User: The target is a bacterial Swt1-like HEPN domain-containing protein.

Target sequence: MAALYVAFFCLENAVRDLISERLLERKGINWWDECVSPKIKRDVESLKVKEEKNKYHAQRSPALIGYTMFGNLAQIIINNWQEFSDLFPDQAWITSRFNDLEMSRNIIMHTGILPDIEIERIESIVRDWIRQVG

Starting nanobody: QVQLQESGGGLEQPGGSLRLSCATSGVRLLTYELGWYRQAPGKQRELVATFISGFGTDYADFVEGRFTISRDNAKNTVYLQMNGLRPEDTAVYYCHAEVFSLRAGELVNYWGQGTQVTVSS

Modelled complex:
């Protein structure tokens, strides 16, 4: 059960890598400041400061995008749609799948159990992603 | 289905260079670690260099800046650039992936067949 958090950690990191690689390539080294909304920047900075004050917690990542969750990641893609539209059929494709992933993560966090139907959904989303990005 | 296939091994002189390649499939989204291990005759398999999800790269101390791990996601290939080769680098080099299996609910280790690197004295 606790091991399923590793799956979402890996999925989030794969999405973070895509976003950072694409935006670095197309917008340059200042892409975080130029492409990420002020709200997401504030949320990420607040979380980073909070984690730095907890001296018994390892930091997640040296990169600011490492503090984002599926909701933030979807918004970054949608807010910069021209840079991602060649990879995905439409914005709804992103929002639908990221909402499903967020719901599955919330089920695990609430219950510690992921039903088979949710595993099948995650596997389908992984397959869809690989087909588009891959 | 995870598949790993190494290439690029061979015979080299001390101080020489080799580039190892690992063609991968099935490792893109749920992979926790992807990289290289080695095993010399009579020794245990040991880490050389690996990508760790969310943390970048990890190198064994004996690498001493001589080897560089890299990847090309478009080609689904991970590389190990080996410079400054020494006789003690002689070993079978294995591509390794640690991938989360949703059905098993755990991380699963996968290994390639290995490629021989020989550094003659």
């Amino acid at each position: 059960m606790a091991a399923l958090y590793v799956a979402f950690f890996c999925l989030e990191n794969a999405v973070r890598d895509l976003i950072s690689e694409r935006l670095l390539e197309r917008k340059g080294i200042n892409w975080w400041d130029e492409c990420v909304s002020p709200k997401i920047k504030r949320d990420v900075e607040s979380l980073k400061v909070k984690e730095e004050k907890n001296k018994y917690h390892a930091q997640r990542s040296p990169a600011l995008i490492g503090y984002t969750m599926f909701g933030n990641l979807a918004q970054i893609i949608i807010n910069n749609w021209q840079e991602f539209s060649d990879l995905f059929p439409d914005q709804a494709w992103i929002t639908s799948r990221f909402n499903d992933l967020e719901m599955s993560r919330n089920i695990i966090m609430h219950t510690g159990i992921l039903p088979d139907i949710e595993i099948e959904r995650i596997e389908s989303i992984v397959r869809d992603w690989i087909r588009q990005v891959g | 289905q995870v598949q790993l296939q190494e290439s690029g091994g061979g015979l080299e002189q001390p101080g020489g260079s080799l580039r190892l390649s690992c063609a991968t499939s099935g490792v893109r989204l749920l992979t926790y670690e992807l990289g290289w291990y080695r095993q010399a005759p009579g020794k245990q398999r040991e880490l050389v260099a690996t990508f760790i999800s969310g943390f970048g790269t990890d190198y064994a101390d004996f690498v001493e800046g001589r080897f560089t791990i890299s990847r090309d996601n478009a080609k689904n290939t991970v590389y190990l650039q080996m410079n400054g080769l020494r006789p003690e680098d002689t070993a079978v080099y294995y591509c390794h992936a640690e991938v989360f299996s949703l059905r098993a609910g755990e991380l699963v280790n996968y290994w390639g067949q290995g490629t021989q690197v020989t550094v003659s004295s």

All structures and binding changes here are computed predictions, not experimental observations.

With each chain numbered sequentially, what do the binder substitutions Ser53Leu and Leu102Thr do?

Model: The modelled interaction gets much weaker. In the starting design, Ser53 in CDR2 hydrogen-bonds to target Asn13, and Leu102 in CDR3 rests against target Ile122 and Glu123. The variant has no reliable placement, so the effects of removing a hydroxyl and shortening a hydrophobic side chain cannot be separated.

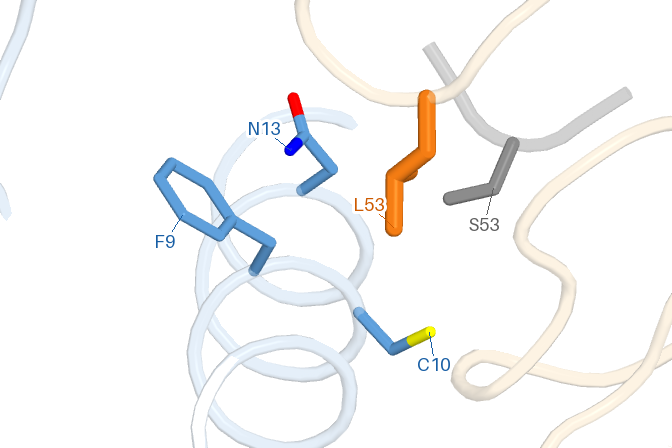
Ser53Leu beside target Phe9, Cys10 and Asn13, with the old side chain gray, the new one orange and target residues blue. Only one of the repeated predictions is pictured each time, with dashes for its possible hydrogen bonds; the description keeps to bonds found in a majority of the models.

User: What about Leu29Ala with Ser53Thr?

Model: This variant ranks higher and becomes the incumbent. In CDR1, Leu29 touches target Leu11, Val126, Trp129 and Ile130; Ala29 keeps Ile130 and forms a backbone hydrogen bond with Leu11. Thr53, with its extra methyl, trades the bond to target Asn13 for packing against Phe9 and Cys10. Binder Arg28 gains hydrogen bonds to target Trp129 and Val133, although binder Arg103 loses its salt bridge to target Glu123. The smaller alanine may let CDR1 settle closer, but either substitution could account for the gain.

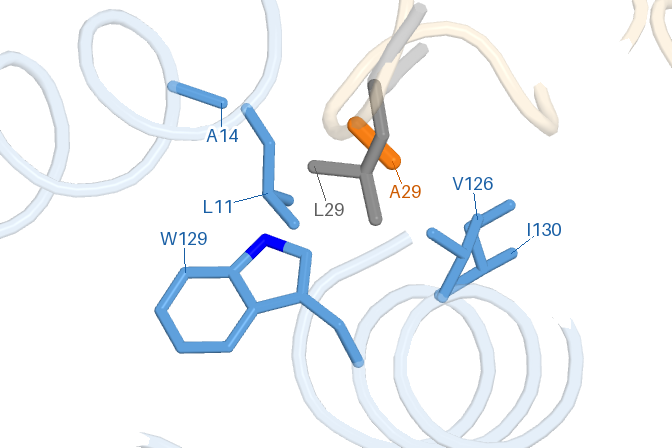
Leu29Ala among target Leu11, Ala14, Val126, Trp129 and Ile130.

User: And adding Gly105Gln and Asn109Asp in CDR3?

Model: The modelled interaction gets stronger, so both are carried forward. Gly105 only grazes target Ala3, whereas Gln105 has a side chain to lay against target Leu4. Position 109 makes no lasting contact in either form. Binder Arg103 regains its salt bridge, and binder Leu30 loses touch with target Leu11. The glutamine's packing may help, though it is not tested alone.

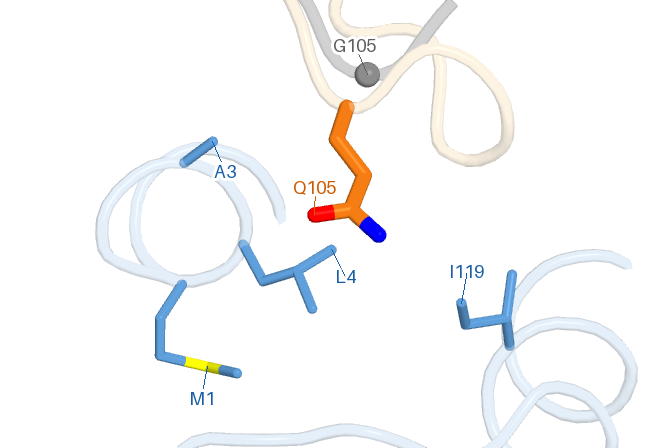
Gly105Gln near target Met1, Ala3, Leu4 and Ile119.

User: How do Ala29Asp and Gly54Tyr fare?

Model: They rank far below the incumbent, with no dependable pose. Ala29 sits against target Leu11 and Ile130, a hydrophobic setting that probably disfavors a charge. Gly54 in CDR2 skims target Phe9 and Asn13, where a tyrosine may lack room.

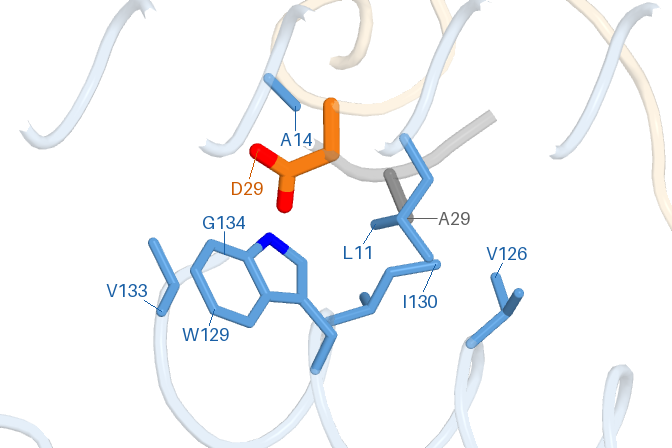
Ala29Asp with target residues including Leu11, Trp129 and Ile130.

User: What if those positions take Ala29Phe and Gly54Asn?

Model: The modelled interaction becomes far weaker, and the binder cannot be placed confidently. Phenylalanine is hydrophobic, but its bulk might prevent the backbone bond to target Leu11. Both this variant and the previous one also replace binder Gly54, which could itself be the problem.

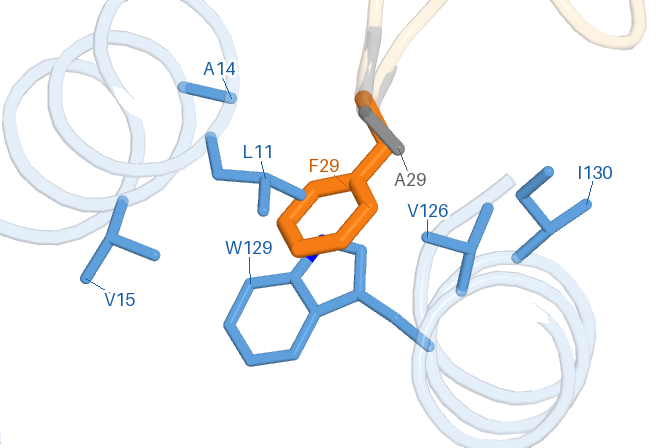
Ala29Phe with target residues including Leu11, Val15 and Trp129.

User: What happens with Leu30Phe and Thr53Val?

Model: The pair ranks much lower. Phe30 keeps leucine's contacts with target Ala7 and Val126 and adds Leu11 and Ile122, while Val53 keeps target Phe9 and Cys10 and adds Asn13. However, binder Arg28 loses backbone hydrogen bonds with target Trp129 and Gly134. The extra packing may come at the cost of how CDR1 sits.

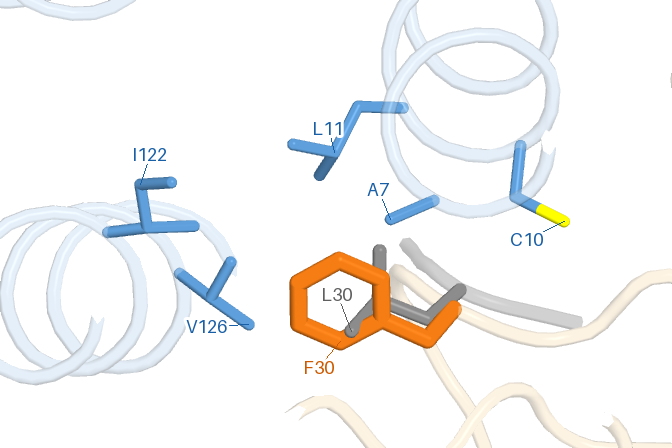
Leu30Phe among target Ala7, Cys10, Leu11, Ile122 and Val126.

User: And Arg28Tyr with Phe100Ile?

Model: The modelled interaction weakens sharply. Arg28 forms a salt bridge with target Glu21 and hydrogen bonds with Trp129, Val133 and Gly134, whereas Tyr28 merely brushes Gly134. In CDR3, Phe100 spans target Ala3, Leu4, Val6 and Ala7, but the smaller Ile100 reaches only Val6 and Ala7. Either loss could matter.

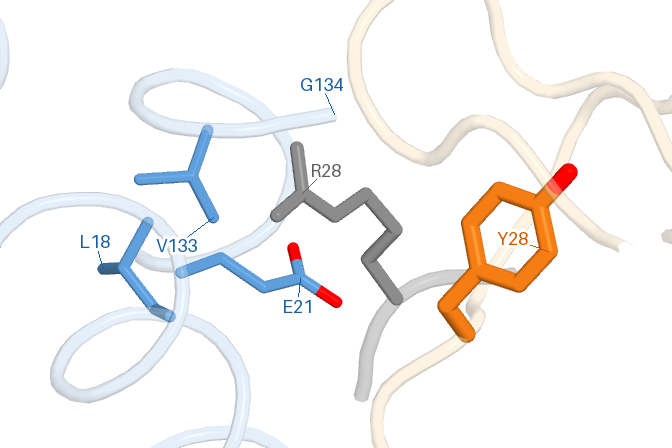
Arg28Tyr near target Leu18, Glu21, Val133 and Gly134.

User: What do Gly26Asn and Leu30Ile do in CDR1?

Model: They rank far lower. Asn26 rests on target Ile130, which glycine hardly reaches. Ile30 keeps target Val126 but exchanges Ala7 for Cys10 and Leu11. Binder Arg71 gains a salt bridge to target Asp17, yet binder Ala29 loses its backbone bond to target Leu11. Replacing a flexible glycine or branching nearer the backbone may distort the loop.

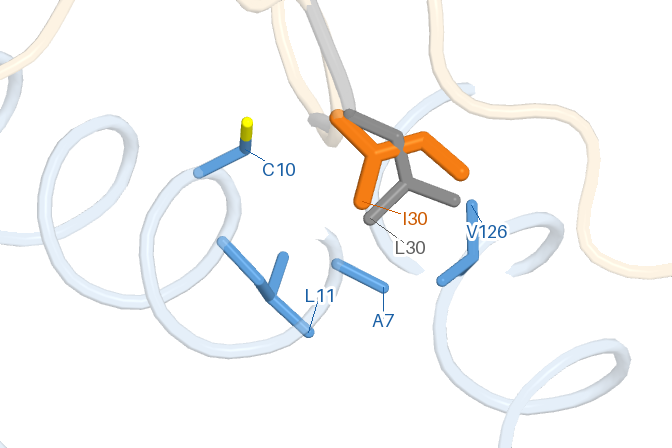
Leu30Ile beside target Ala7, Cys10, Leu11 and Val126.

User: How about Gly26Val and Phe100Leu?

Model: A much weaker modelled interaction results, with no trustworthy pose. Leucine may cover less of the target helix from Ala3 to Ala7 than the phenyl ring does. Gly26 scarcely meets the target, but valine there could restrict the loop's shape.

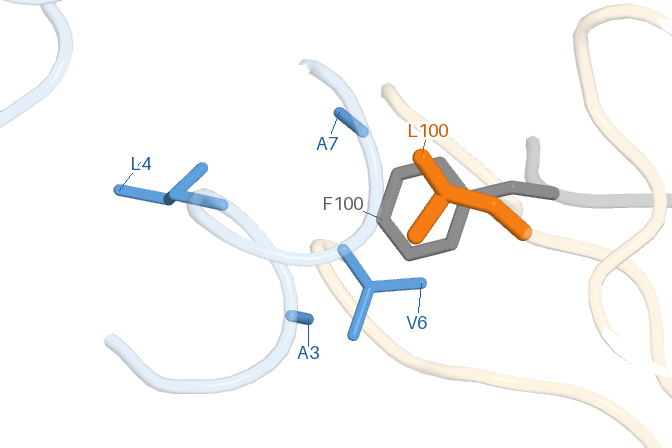
Phe100Leu beside target Ala3, Leu4, Val6 and Ala7.

User: And Leu30Ile with Phe100Trp?

Model: This variant ranks far beneath the incumbent, and its placement is uncertain. Binder Leu30 and Phe100 both touch target Ala7, so altered branching and a larger ring might crowd the same patch.

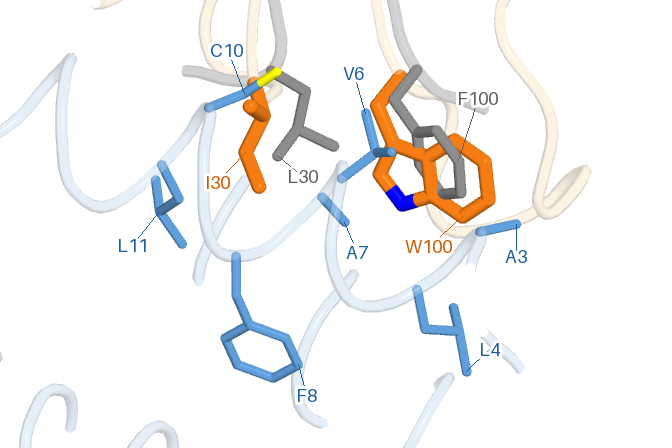
Phe100Trp and Leu30Ile overlaid on the incumbent's pose, near target residues including Ala3, Ala7 and Leu11.

User: What comes of Thr53Ser and Arg103Lys?

Model: The modelled interaction gets much weaker. Ser53 recovers the hydrogen bond to target Asn13 but gives up Phe9 and Cys10. Lys103 keeps the positive charge, yet hardly reaches target Glu123. Binder Arg28 also loses backbone bonds with target Trp129 and Gly134. Since an earlier variant ranks higher despite losing the Glu123 salt bridge, that loss is probably not the whole explanation.

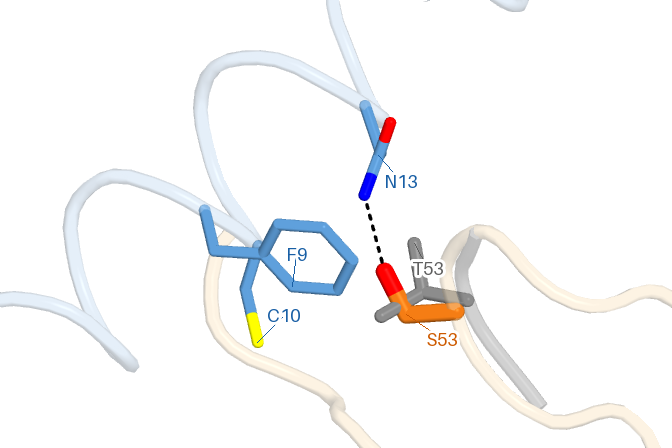
Thr53Ser beside target Phe9, Cys10 and Asn13.

User: What about Val27Glu and Leu102Arg?

Model: Together they rank much lower, without a reliable pose. Val27 in CDR1 only grazes target Gly134, while Leu102 lies against target Ile122 and Glu123. Arginine might seem suited to that glutamate, but the spot may favor nonpolar packing. The new charge at position 27 could also contribute.

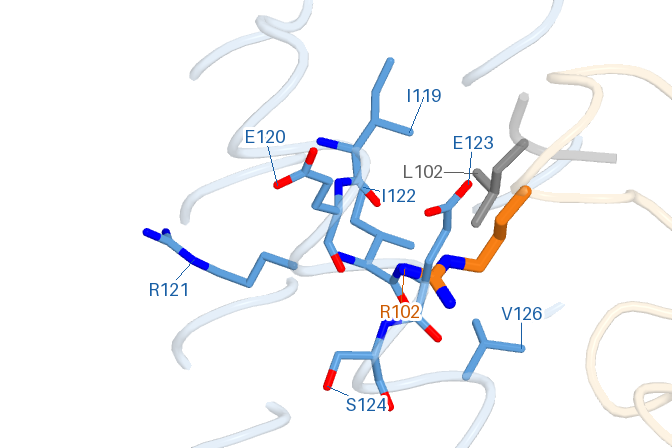
Leu102Arg overlaid on the incumbent's pose, near target residues including Ile119, Ile122 and Glu123.

User: And Leu102Gln with Leu107Phe?

Model: The modelled interaction is far weaker, and no new contacts can be trusted. Glutamine puts a polar group where leucine meets target Ile122. Binder Leu107, also in CDR3, touches target Val6, where a rigid ring may fit poorly.

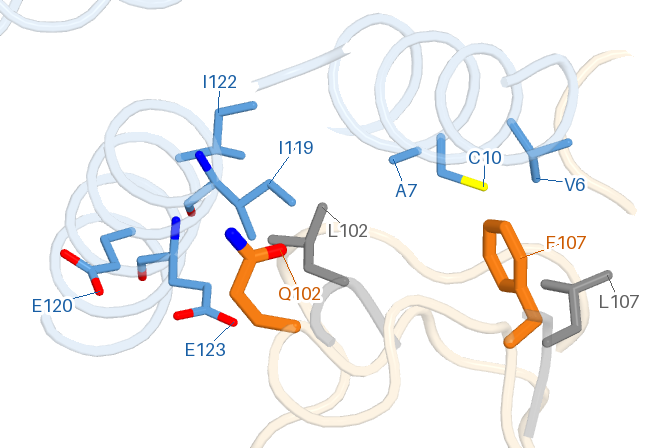
Leu102Gln and Leu107Phe overlaid on the incumbent's pose, near target residues including Val6, Ile122 and Glu123.

User: How do Gly26Asp and Leu107Tyr compare?

Model: They rank far lower, with no settled pose. Tyrosine may be too bulky for leucine's place against target Val6, and aspartate brings a charge near target Ile130 and Gly134. Neither explanation is isolated.

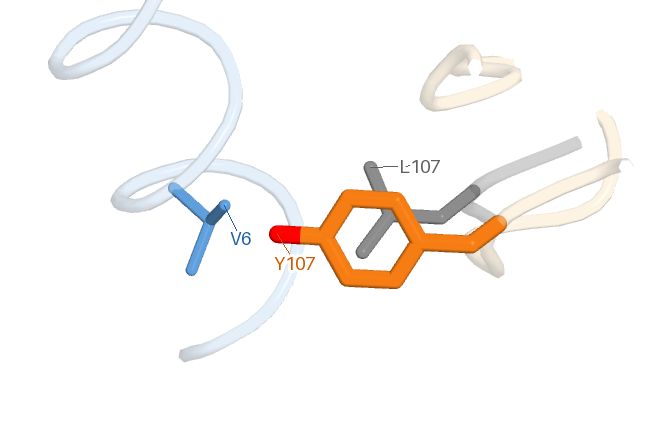
Leu107Tyr beside target Val6.

User: What do Leu30Val and Phe100Leu give?

Model: They give a much weaker modelled interaction and an uncertain placement. Both side chains shrink, which could leave the hydrophobic surface around target Ala7 poorly covered.

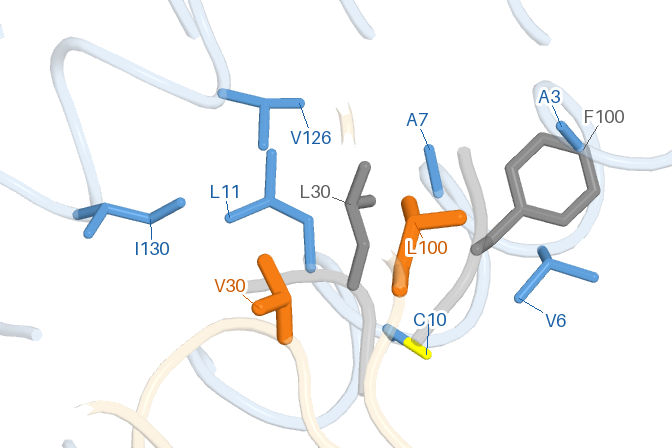
Phe100Leu and Leu30Val near target residues including Val6, Ala7 and Val126.

User: And Arg28Lys with Phe55His?

Model: The variant ranks about level, so the incumbent stays. Lys28 keeps the hydrogen bonds to target Trp129, Val133 and Gly134, but not the salt bridge to Glu21. In CDR2, Phe55 touches target Phe9, whereas His55 has no stable contact. Binder Arg103 loses its salt bridge as binder Arg71 gains one with target Asp17. The lost contacts may be dispensable, or offset by the new one.

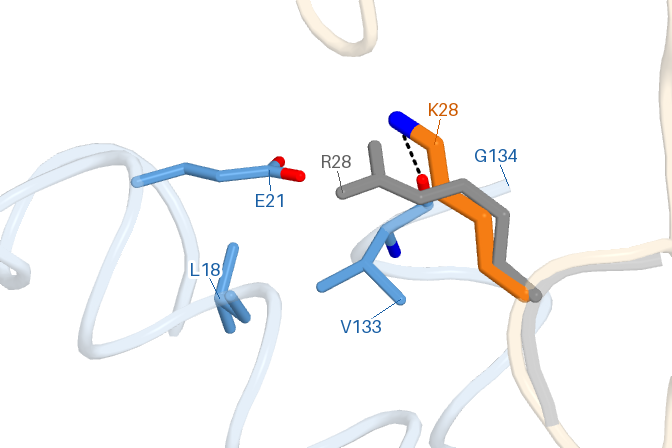
Arg28Lys near target Leu18, Glu21, Val133 and Gly134.

User: Which design ranks highest overall?

Model: The one carrying Leu29Ala, Ser53Thr, Gly105Gln and Asn109Asp. It ranks far above the start, with moderate confidence in its predicted interface.

Its sequence: QVQLQESGGGLEQPGGSLRLSCATSGVRALTYELGWYRQAPGKQRELVATFITGFGTDYADFVEGRFTISRDNAKNTVYLQMNGLRPEDTAVYYCHAEVFSLRAQELVDYWGQGTQVTVSS

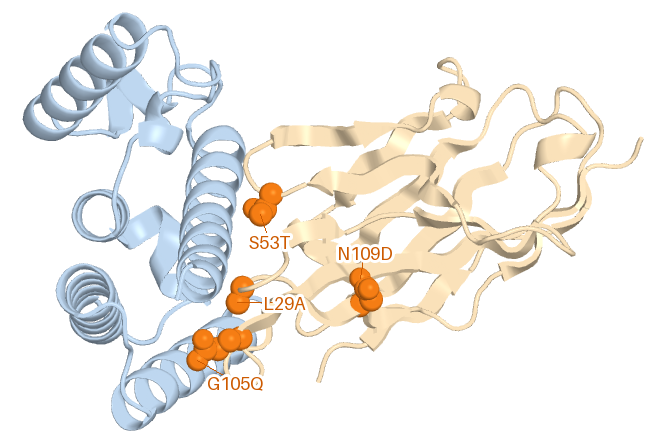
The whole final complex, with the target pale blue, the binder pale orange and side chains that differ from the start as orange spheres.

User: What does this target want from a binder?

Model: The predictions favor a close fit to its largely hydrophobic helices, supported by backbone hydrogen bonds. Because substitutions come in pairs, preferences at single positions remain inferences.

In CDR1, they favor arginine or lysine at 28 beside target Trp129, Val133 and Gly134, a small alanine at 29 against target Leu11, and leucine at 30. Binder Tyr32 and Thr53 cover target Phe9 and Cys10. In CDR3, they favor phenylalanine at 100 across target Ala3 to Ala7, leucines at 102 and 107, arginine at 103 facing target Glu123, and glutamine at 105 against target Leu4.

They argue against bulk or charge at binder position 29, reshaping 30 or 100, polar residues at 102, aromatic rings at 28 or 107, and replacing the glycines at 26 and 54. Extra packing is not favored when it comes with the loss of CDR1's backbone hydrogen bonds.